Researcher: The target is a DUF357 domain-containing protein from Candidatus Verstraetearchaeota: MSFEEEARKKLERYISATEKVFKTMEISLPEDPSLRRLAEENVRLSKIYFEDSKYYFGKQDYITALVCIAYCEGLIDACRNLGWLRYEWTFGTTSS

The starting minibinder is: MTEEEKKEIEEEKEEFLKIVEKLPSEKQQEILKELVEMVGDDEIKTAEEKIERLKKIFKDYPELQKIFNKNIEKALKLVEELKNQ

In silico complex, binder last:
């Protein structure tokens, strides 16, 4: 299996899993106005990188798509650690 | 998010694509291999670990590193400050 085919399969899995995260995640925004704005900005930015990962995946630009999905995952992980998001990863094992 | 912020993000991604497309095919394949290995690695789970891995993958392309790091490094700094309370 080529690295391109391996990348395609990984992107399919992670895009599907990330879609589920955005559909099931709980958002707990802080009350402080400046923290609230920062939380909103980072959550929105993560969604933009996710949409871009799907866009570049569809164009078969797997390098850019993988970078976008990794960056999306990093942003939501940071938001989870700050208490702004709560979610679980489910990779092909749970029927929704 | 403002329209200016959306435009900046889109411009950063176009610049990233231009730089990657100019790389020799051999370099692009090496980058692709590294990214495939990073995504889904059980030992690379935190945002900090992903950023450090991305920096290694693009170590010879600092302009690409700048594109990735601005907002997530800000968030990571905040996480570190809260852990130290």
């Amino acid at each position: 299996m080529s690295f391109e085919e391996e990348a395609r399969k990984k992107l399919e899995r992670y895009i599907s899993a990330t879609e589920k995260v955005f559909k099931t995640m709980e958002i707990s925004l802080p009350e402080d106005p400046s923290l609230r704005r920062l939380a909103e900005e980072n959550v929105r930015l993560s969604k933009i990188y996710f949409e871009d990962s799907k866009y570049y995946f569809g164009k078969q630009d797997y390098i850019t798509a993988l970078v976008c999905i990794a960056y999306c995952e990093g942003l939501i992980d940071a938001c989870r650690n700050l208490g702004w998001l709560r979610y679980e990863w489910t990779f092909g094992t749970t029927s929704s | 998010m403002t329209e200016e912020e959306k435009k900046e993000i889109e411009e950063e991604k176009e610049e990233f694509l231009k730089i990657v497309e100019k790389l020799p095919s051999e370099k692009q394949q090496e980058i692709l291999k590294e990214l495939v290995e990073m995504v889904g690695d059980d030992e690379i789970k935190t945002a900090e670990e992903k950023i450090e891995r991305l920096k290694k993958i693009f170590k010879d392309y600092p302009e690409l590193q700048k594109i990735f790091n601005k907002n997530i490094e800000k968030a990571l700094k905040l996480v570190e400050e809260l852990k130290n309370q």

All structures and outcomes here are computed predictions, not measurements.

The first mutant is Lys50His, in the binder's third helix, where the lysine forms a salt bridge with target Glu73. What happens?

Modeller: The change is computed to be unfavorable, and the model cannot place the mutant reliably. Histidine is shorter and mostly uncharged, so it may fail to pair with the glutamate. Lys50 stays.

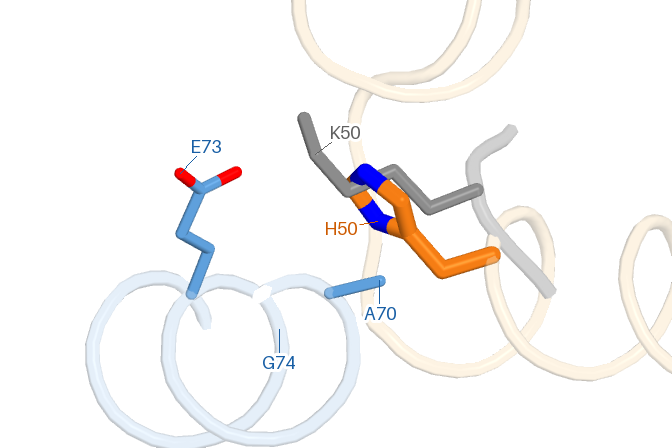
Lys50His is shown with the old side chain gray, the new one orange, and target Ala70, Glu73 and Gly74 blue. Each close-up shows one of several predicted models, with close polar atoms joined by dashes; a bond that most other predictions lack is treated as absent in the text.

Researcher: Binder Gln28, in the second helix, only grazes target Ile63. What about Gln28Glu?

Modeller: This mutant is less likely to bind, by the model, and is dropped. Its position is uncertain, though a new charge beside a hydrophobic residue could be costly.

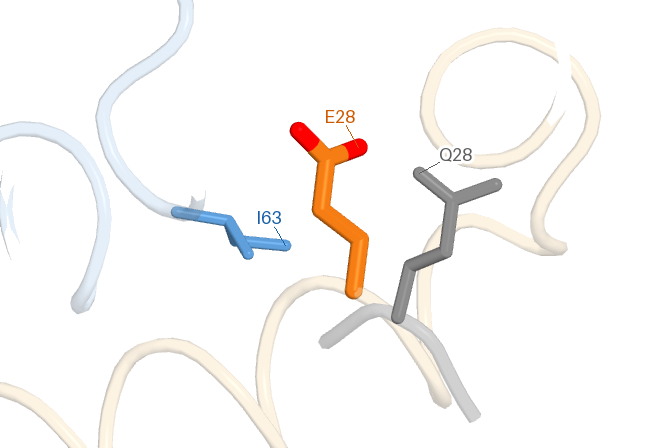
Gln28Glu appears beside target Ile63.

Researcher: Next come Gln28Ala, Leu32Met, Val36Ile and Asn71Ala. In the second helix, Leu32 covers target Phe3, Glu4, Ala7, Tyr62 and Ile63, and Val36 meets target Glu6, Ala7 and Lys10. Asn71, in the fourth, touches target Leu45.

Modeller: Together they give a large predicted loss and are discarded. With no dependable structure, the blame cannot be assigned to any one change.

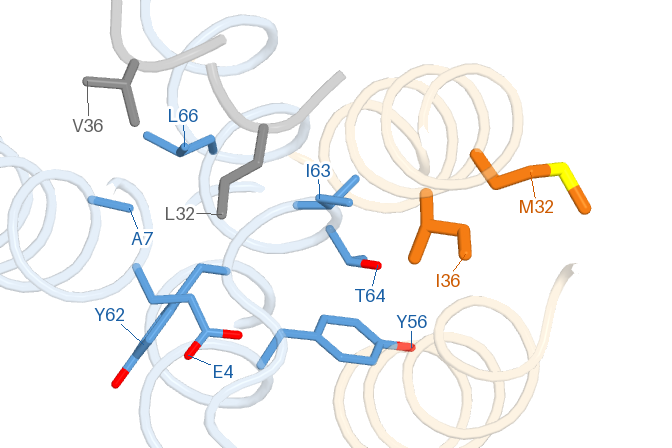
Leu32Met and Val36Ile are overlaid on the parent's pose near target Ala7, Tyr62 and Ile63.

Researcher: How do Leu35Ile and Phe68Ile fare? Leu35, in the second helix, rests against target Ile63, Leu66 and Val67, and Phe68, in the fourth, against target Val67 and Tyr71.

Modeller: They are predicted to destabilize the complex greatly, so neither is kept. No clear binding mode emerges. Isoleucine branches nearer the backbone than leucine and is smaller than phenylalanine, so it may fill this hydrophobic patch poorly.

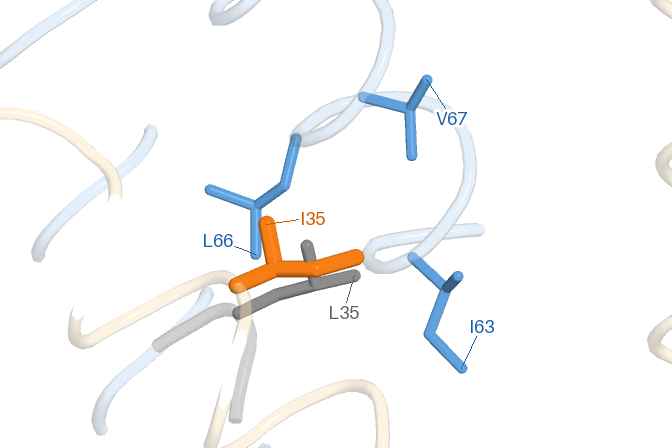
Leu35Ile is drawn with target Ile63, Leu66 and Val67.

Researcher: Another mutant joins Leu32Met to Gly40Leu, Lys50Ile and Leu78Ile. Gly40, in a loop, brushes target Tyr14, while Leu78, in the fourth helix, contacts target Leu38.

Modeller: It is far less likely to bind, by the model, and the parent sequence stands. Its contacts are unresolved, although isoleucine cannot replace the salt bridge to target Glu73.

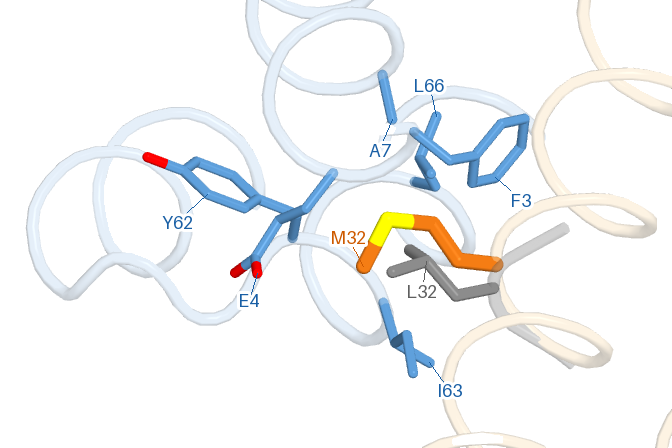
Leu32Met sits among target Phe3, Ala7, Tyr62 and Ile63.

Researcher: What of Lys13Arg, Glu14Ile, Lys50Arg and Asn71Leu? In the first helix, Lys13 forms a salt bridge with target Asp52, and Glu14 just reaches target Tyr56.

Modeller: The set is computed to be strongly unfavorable and is left behind. Both arginines preserve a positive charge, yet the binder has no reliable placement, and the cause is unclear.

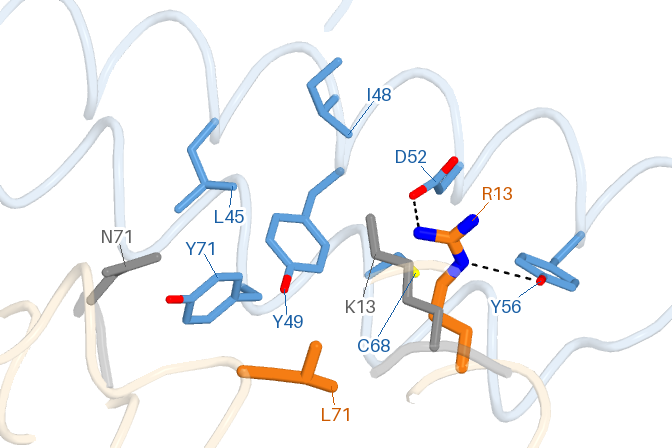
Lys13Arg and Asn71Leu are shown with target Leu45, Tyr49, Asp52 and Tyr56.

Researcher: And Glu12Ala with Met38Trp? Glu12, in the first helix, has no lasting contact, and Met38, in the second, skims target Ala70.

Modeller: A large predicted loss rules the pair out. The geometry is uncertain, but a bulky tryptophan may not fit where a flexible methionine does.

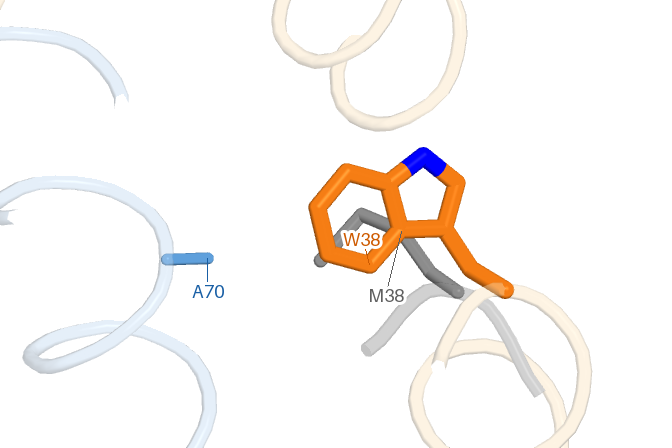
Met38Trp is overlaid on the parent's pose beside target Ala70.

Researcher: Gln28Phe and Leu32Ile both alter residues that reach target Ile63, the glutamine only faintly. How do they do?

Modeller: By the model, this mutant is much less likely to bind, and it is set aside. Its contacts cannot be trusted. Each replacement of binder Leu32 accompanies a loss, hinting that its shape matters, but none comes alone.

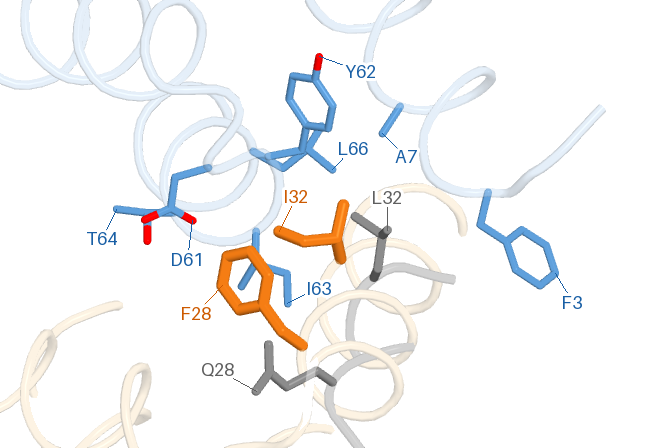
Gln28Phe and Leu32Ile are overlaid on the parent's pose near target Phe3, Tyr62 and Ile63.

Researcher: Now take Ile9Ser, Phe58Met, Asn69Val and Ile72Arg. Ile9, in the first helix, touches target Ile48, and Phe58, in the third, target Val67. In the fourth, Asn69 grazes target Tyr71, and Ile72 lies against target Tyr71 and Leu75.

Modeller: These are predicted to destabilize the complex and are not kept. No firm structure results, but swapping two packed isoleucines for polar residues plausibly costs hydrophobic contact.

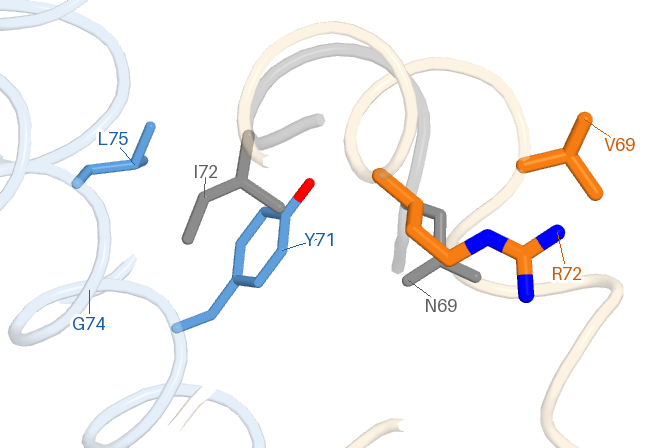
Ile72Arg and Asn69Val are overlaid on the parent's pose by target Tyr71, Gly74 and Leu75.

Researcher: What about Ala75Lys and Gln85Asn? Ala75, in the fourth helix, hardly reaches target Asn42, and the terminal Gln85 has no steady partner.

Modeller: This is a predicted gain, and the mutant becomes the parent sequence. Lys75 forms a salt bridge with target Glu41, binder Val79 picks up target Ala78, and Asn85 stays free. The charge pair is the likelier cause, though it is not isolated.

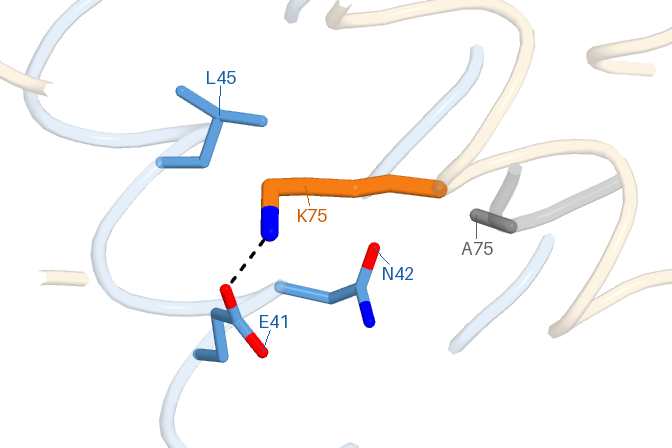
Ala75Lys is shown in the mutant's pose with target Glu41, Asn42 and Leu45.

Researcher: Next is Lys13Leu alone. The lysine now lies against target Tyr56 as well as its salt-bridge partner, Asp52.

Modeller: That is predicted to stabilize the complex greatly and is carried forward. Leu13 keeps both neighbours and adds target Thr64 and Cys68. Binder Ile9 gains target Tyr49, and binder Glu14 touches and hydrogen-bonds to target Tyr56. The site seems to reward hydrophobic packing over a charge pair, perhaps because burying lysine means stripping away its water.

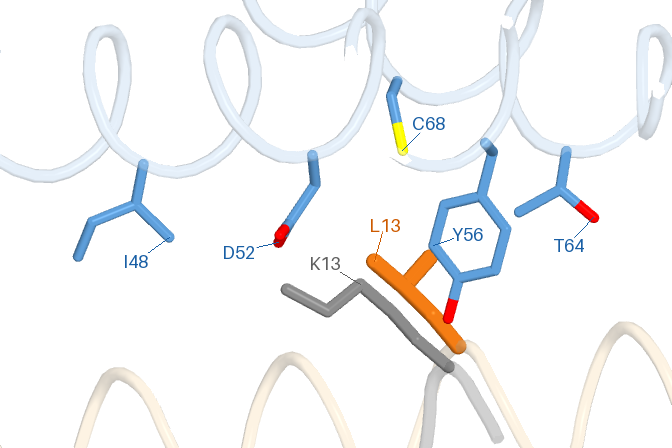
Lys13Leu is drawn among target Asp52, Tyr56, Thr64 and Cys68.

Researcher: One helical turn along, Leu17 rests on target Asp61. What does Leu17Ser do?

Modeller: It is computed to be favorable and joins the parent sequence. Ser17 hydrogen-bonds to target Asp61 and touches target Tyr56, while a few contacts elsewhere lapse, including Leu13 with target Thr64. A small hydroxyl probably suits this loop aspartate better than a hydrocarbon does.

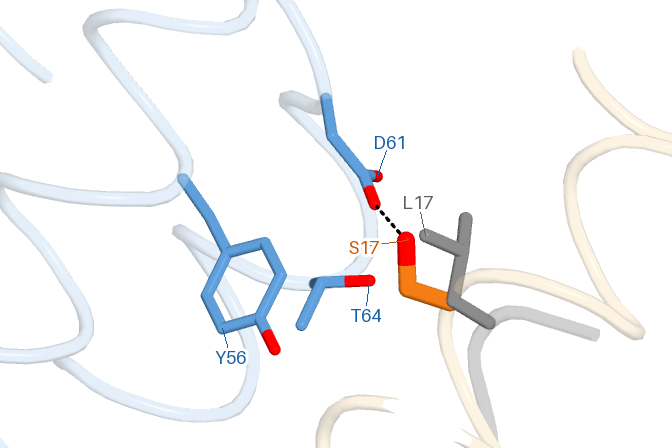
Leu17Ser appears with target Tyr56, Asp61 and Thr64.

Researcher: And Met38Leu, where the methionine skims target Ala70?

Modeller: Predicted binding is essentially unchanged, so Met38 stays. Leucine makes the same faint contact, with some rearrangement elsewhere, which suggests that either medium-sized hydrophobic residue is tolerated.

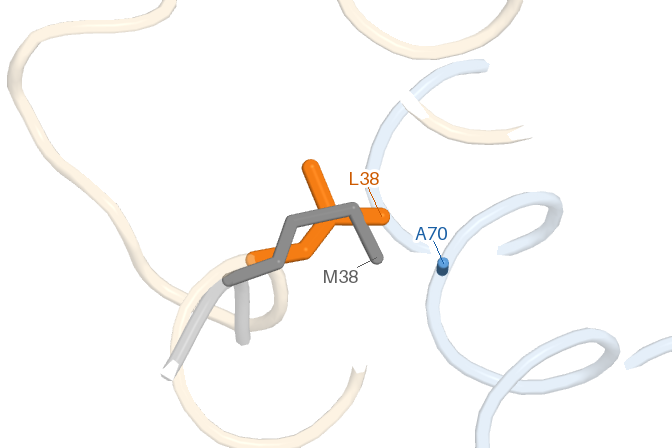
Met38Leu is shown beside target Ala70.

Researcher: Consider Lys6Ile, Val36Ile, Ile51Phe and Leu82Met, one in each helix. Lys6 touches target Ile48, Val36 meets target Ala7 and Lys10, Ile51 has no stable contact, and Leu82 lies against target Leu35, Leu38 and Trp84.

Modeller: The mutant is more likely to bind, by the model, and all four are adopted. Ile6 keeps target Ile48, and Ile36 covers target Phe3, Glu6 and Ala7 while retaining a backbone hydrogen bond to Lys10. Phe51 reaches target Tyr71, Gly74 and Leu75, and Met82 settles among target Leu38, Asn42, Cys79, Leu82 and Trp84. Fuller hydrophobic packing is the likely reason, with no single change proven responsible.

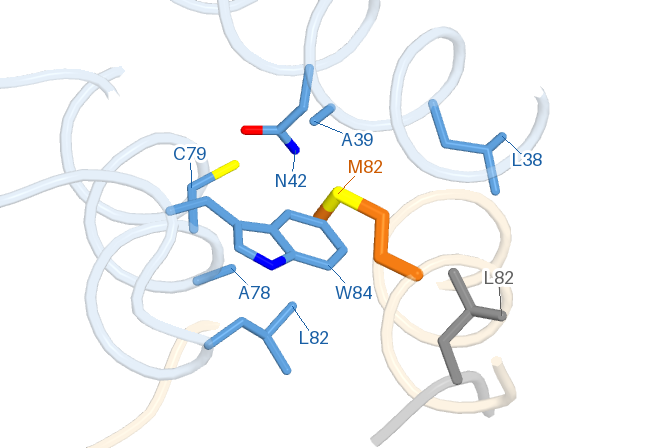
Leu82Met is shown in the mutant's pose with target Leu38, Asn42, Cys79, Leu82 and Trp84.

Researcher: What about Ile36Val, Met38Leu, Lys75Ala and Met82Leu? Ile36, Met38 and Met82 sit as described, but Lys75 now hydrogen-bonds to target Tyr49 and lies along target Tyr71 and Leu75.

Modeller: The result is a predicted loss, so the parent sequence holds. Ala75 only grazes target Leu75, Val36 misses target Phe3, and binder Leu38 has no steady contact. Binder Leu82 trades target Cys79 for Ala39. The shorter side chains at 36 and 75 may leave gaps.

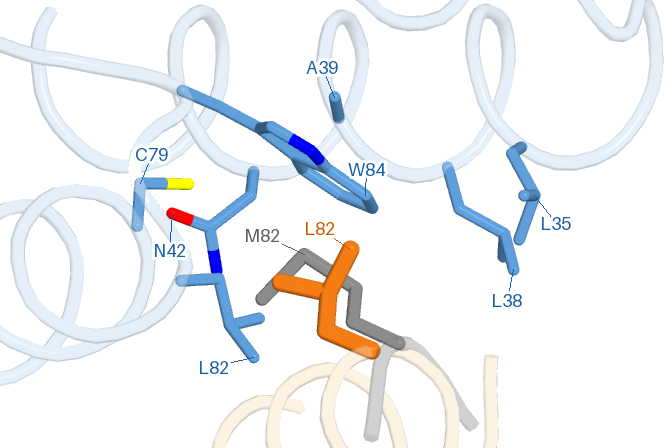
Met82Leu is drawn with target Leu38, Ala39, Cys79 and Trp84.

Researcher: Suppose Ile36Val and Met82Leu come with Ile6Lys and Glu10Lys instead. In the first helix, Ile6 touches target Ile48, and Glu10 sits near the like charge of target Asp52.

Modeller: That combination is computed to be unfavorable and is dropped. Lys10 does form a salt bridge with target Asp52, but binder Met1 loses target Glu41 and Leu45, and positions 36 and 82 again give up target Phe3 and Cys79. Sharing two reversions with the previous mutant, it suggests that Ile36, Met82 or both are useful.

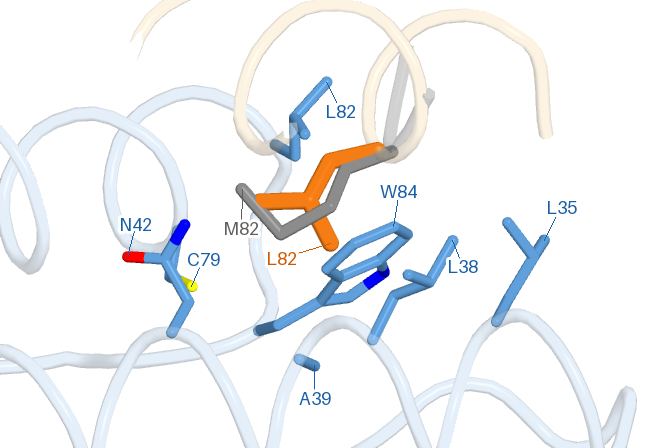
Met82Leu appears among target Leu35, Leu38, Asn42 and Cys79.

Researcher: Glu21, in the binder's first helix, has no regular partner. How does Glu21Lys fare?

Modeller: It is computed to be neutral, and Glu21 remains. The lysine comes near the like charge of target Lys59, apparently at little cost, perhaps because both can stay in water.

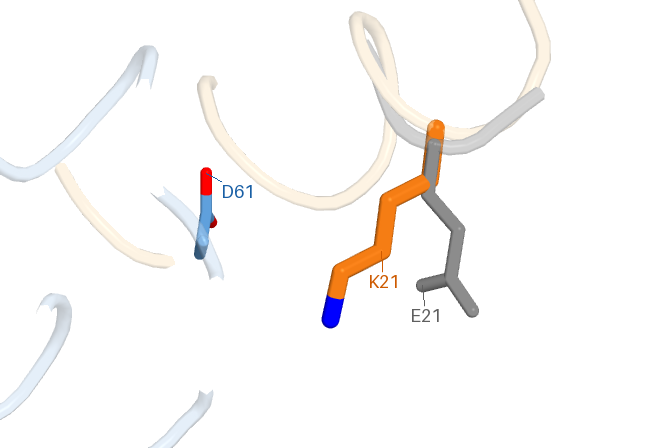
Glu21Lys is shown with target Asp61.

Researcher: And Leu54Tyr? The leucine, in the third helix, sits against target Ala70 and Tyr71.

Modeller: It is predicted to destabilize the complex, so Leu54 stays. Tyr54 hydrogen-bonds to the backbone of target Val67 but leaves target Tyr71. Binder Phe16, Val39 and Lys50 lose target Ile63, Leu66 and Gly74 respectively, as though the larger ring wedges the surfaces apart.

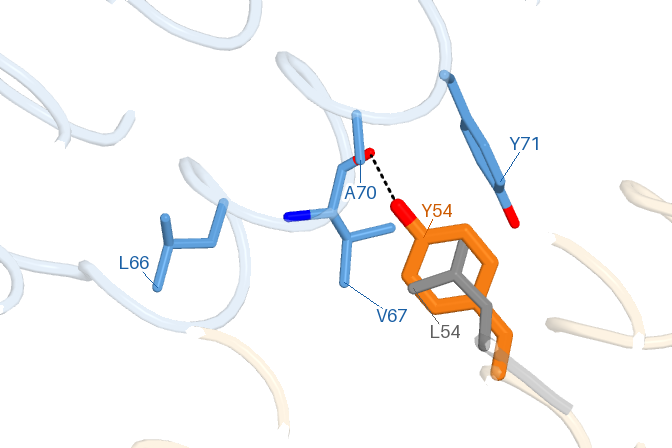
Leu54Tyr is drawn with target Leu66, Val67, Ala70 and Tyr71.

Researcher: Which design is best overall?

Modeller: The one carrying Lys6Ile, Lys13Leu, Leu17Ser, Val36Ile, Ile51Phe, Ala75Lys, Leu82Met and Gln85Asn, a large predicted gain over the start with a confidently modelled interface: MTEEEIKEIEEELEEFSKIVEKLPSEKQQEILKELIEMVGDDEIKTAEEKFERLKKIFKDYPELQKIFNKNIEKKLKLVEEMKNN

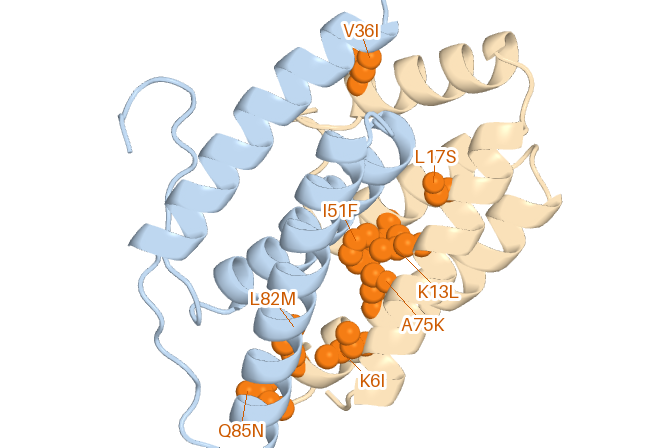
The whole final complex has the target pale blue, the binder pale orange, and side chains that differ from the start as orange spheres.

Researcher: What does this target want from a binder?

Modeller: The predictions favor closely fitted hydrophobic side chains along the target helix running from Ile63 to Leu75. Binder Phe16, Leu32, Leu35, Phe51, Leu54, Phe58, Phe68 and Ile72 supply them. On either side, Ile36 covers target Phe3 and Ala7, and Met82 fills the site by target Cys79 and Trp84, though both are supported only in combinations.

The clearest single preferences are leucine at binder position 13, by target Tyr56 and Cys68, and a small hydrogen-bonding serine at 17, by target Asp61. A long side chain with a polar tip at 75 also appears helpful.

The predictions argue against histidine at 50, a negative charge at 28 and a bulky tyrosine at 54. Less certainly, they discourage reshaping binder Leu32, Leu35 or Phe68, or putting tryptophan at 38. An added salt bridge or hydrogen bond seems a poor trade when it comes with lost packing.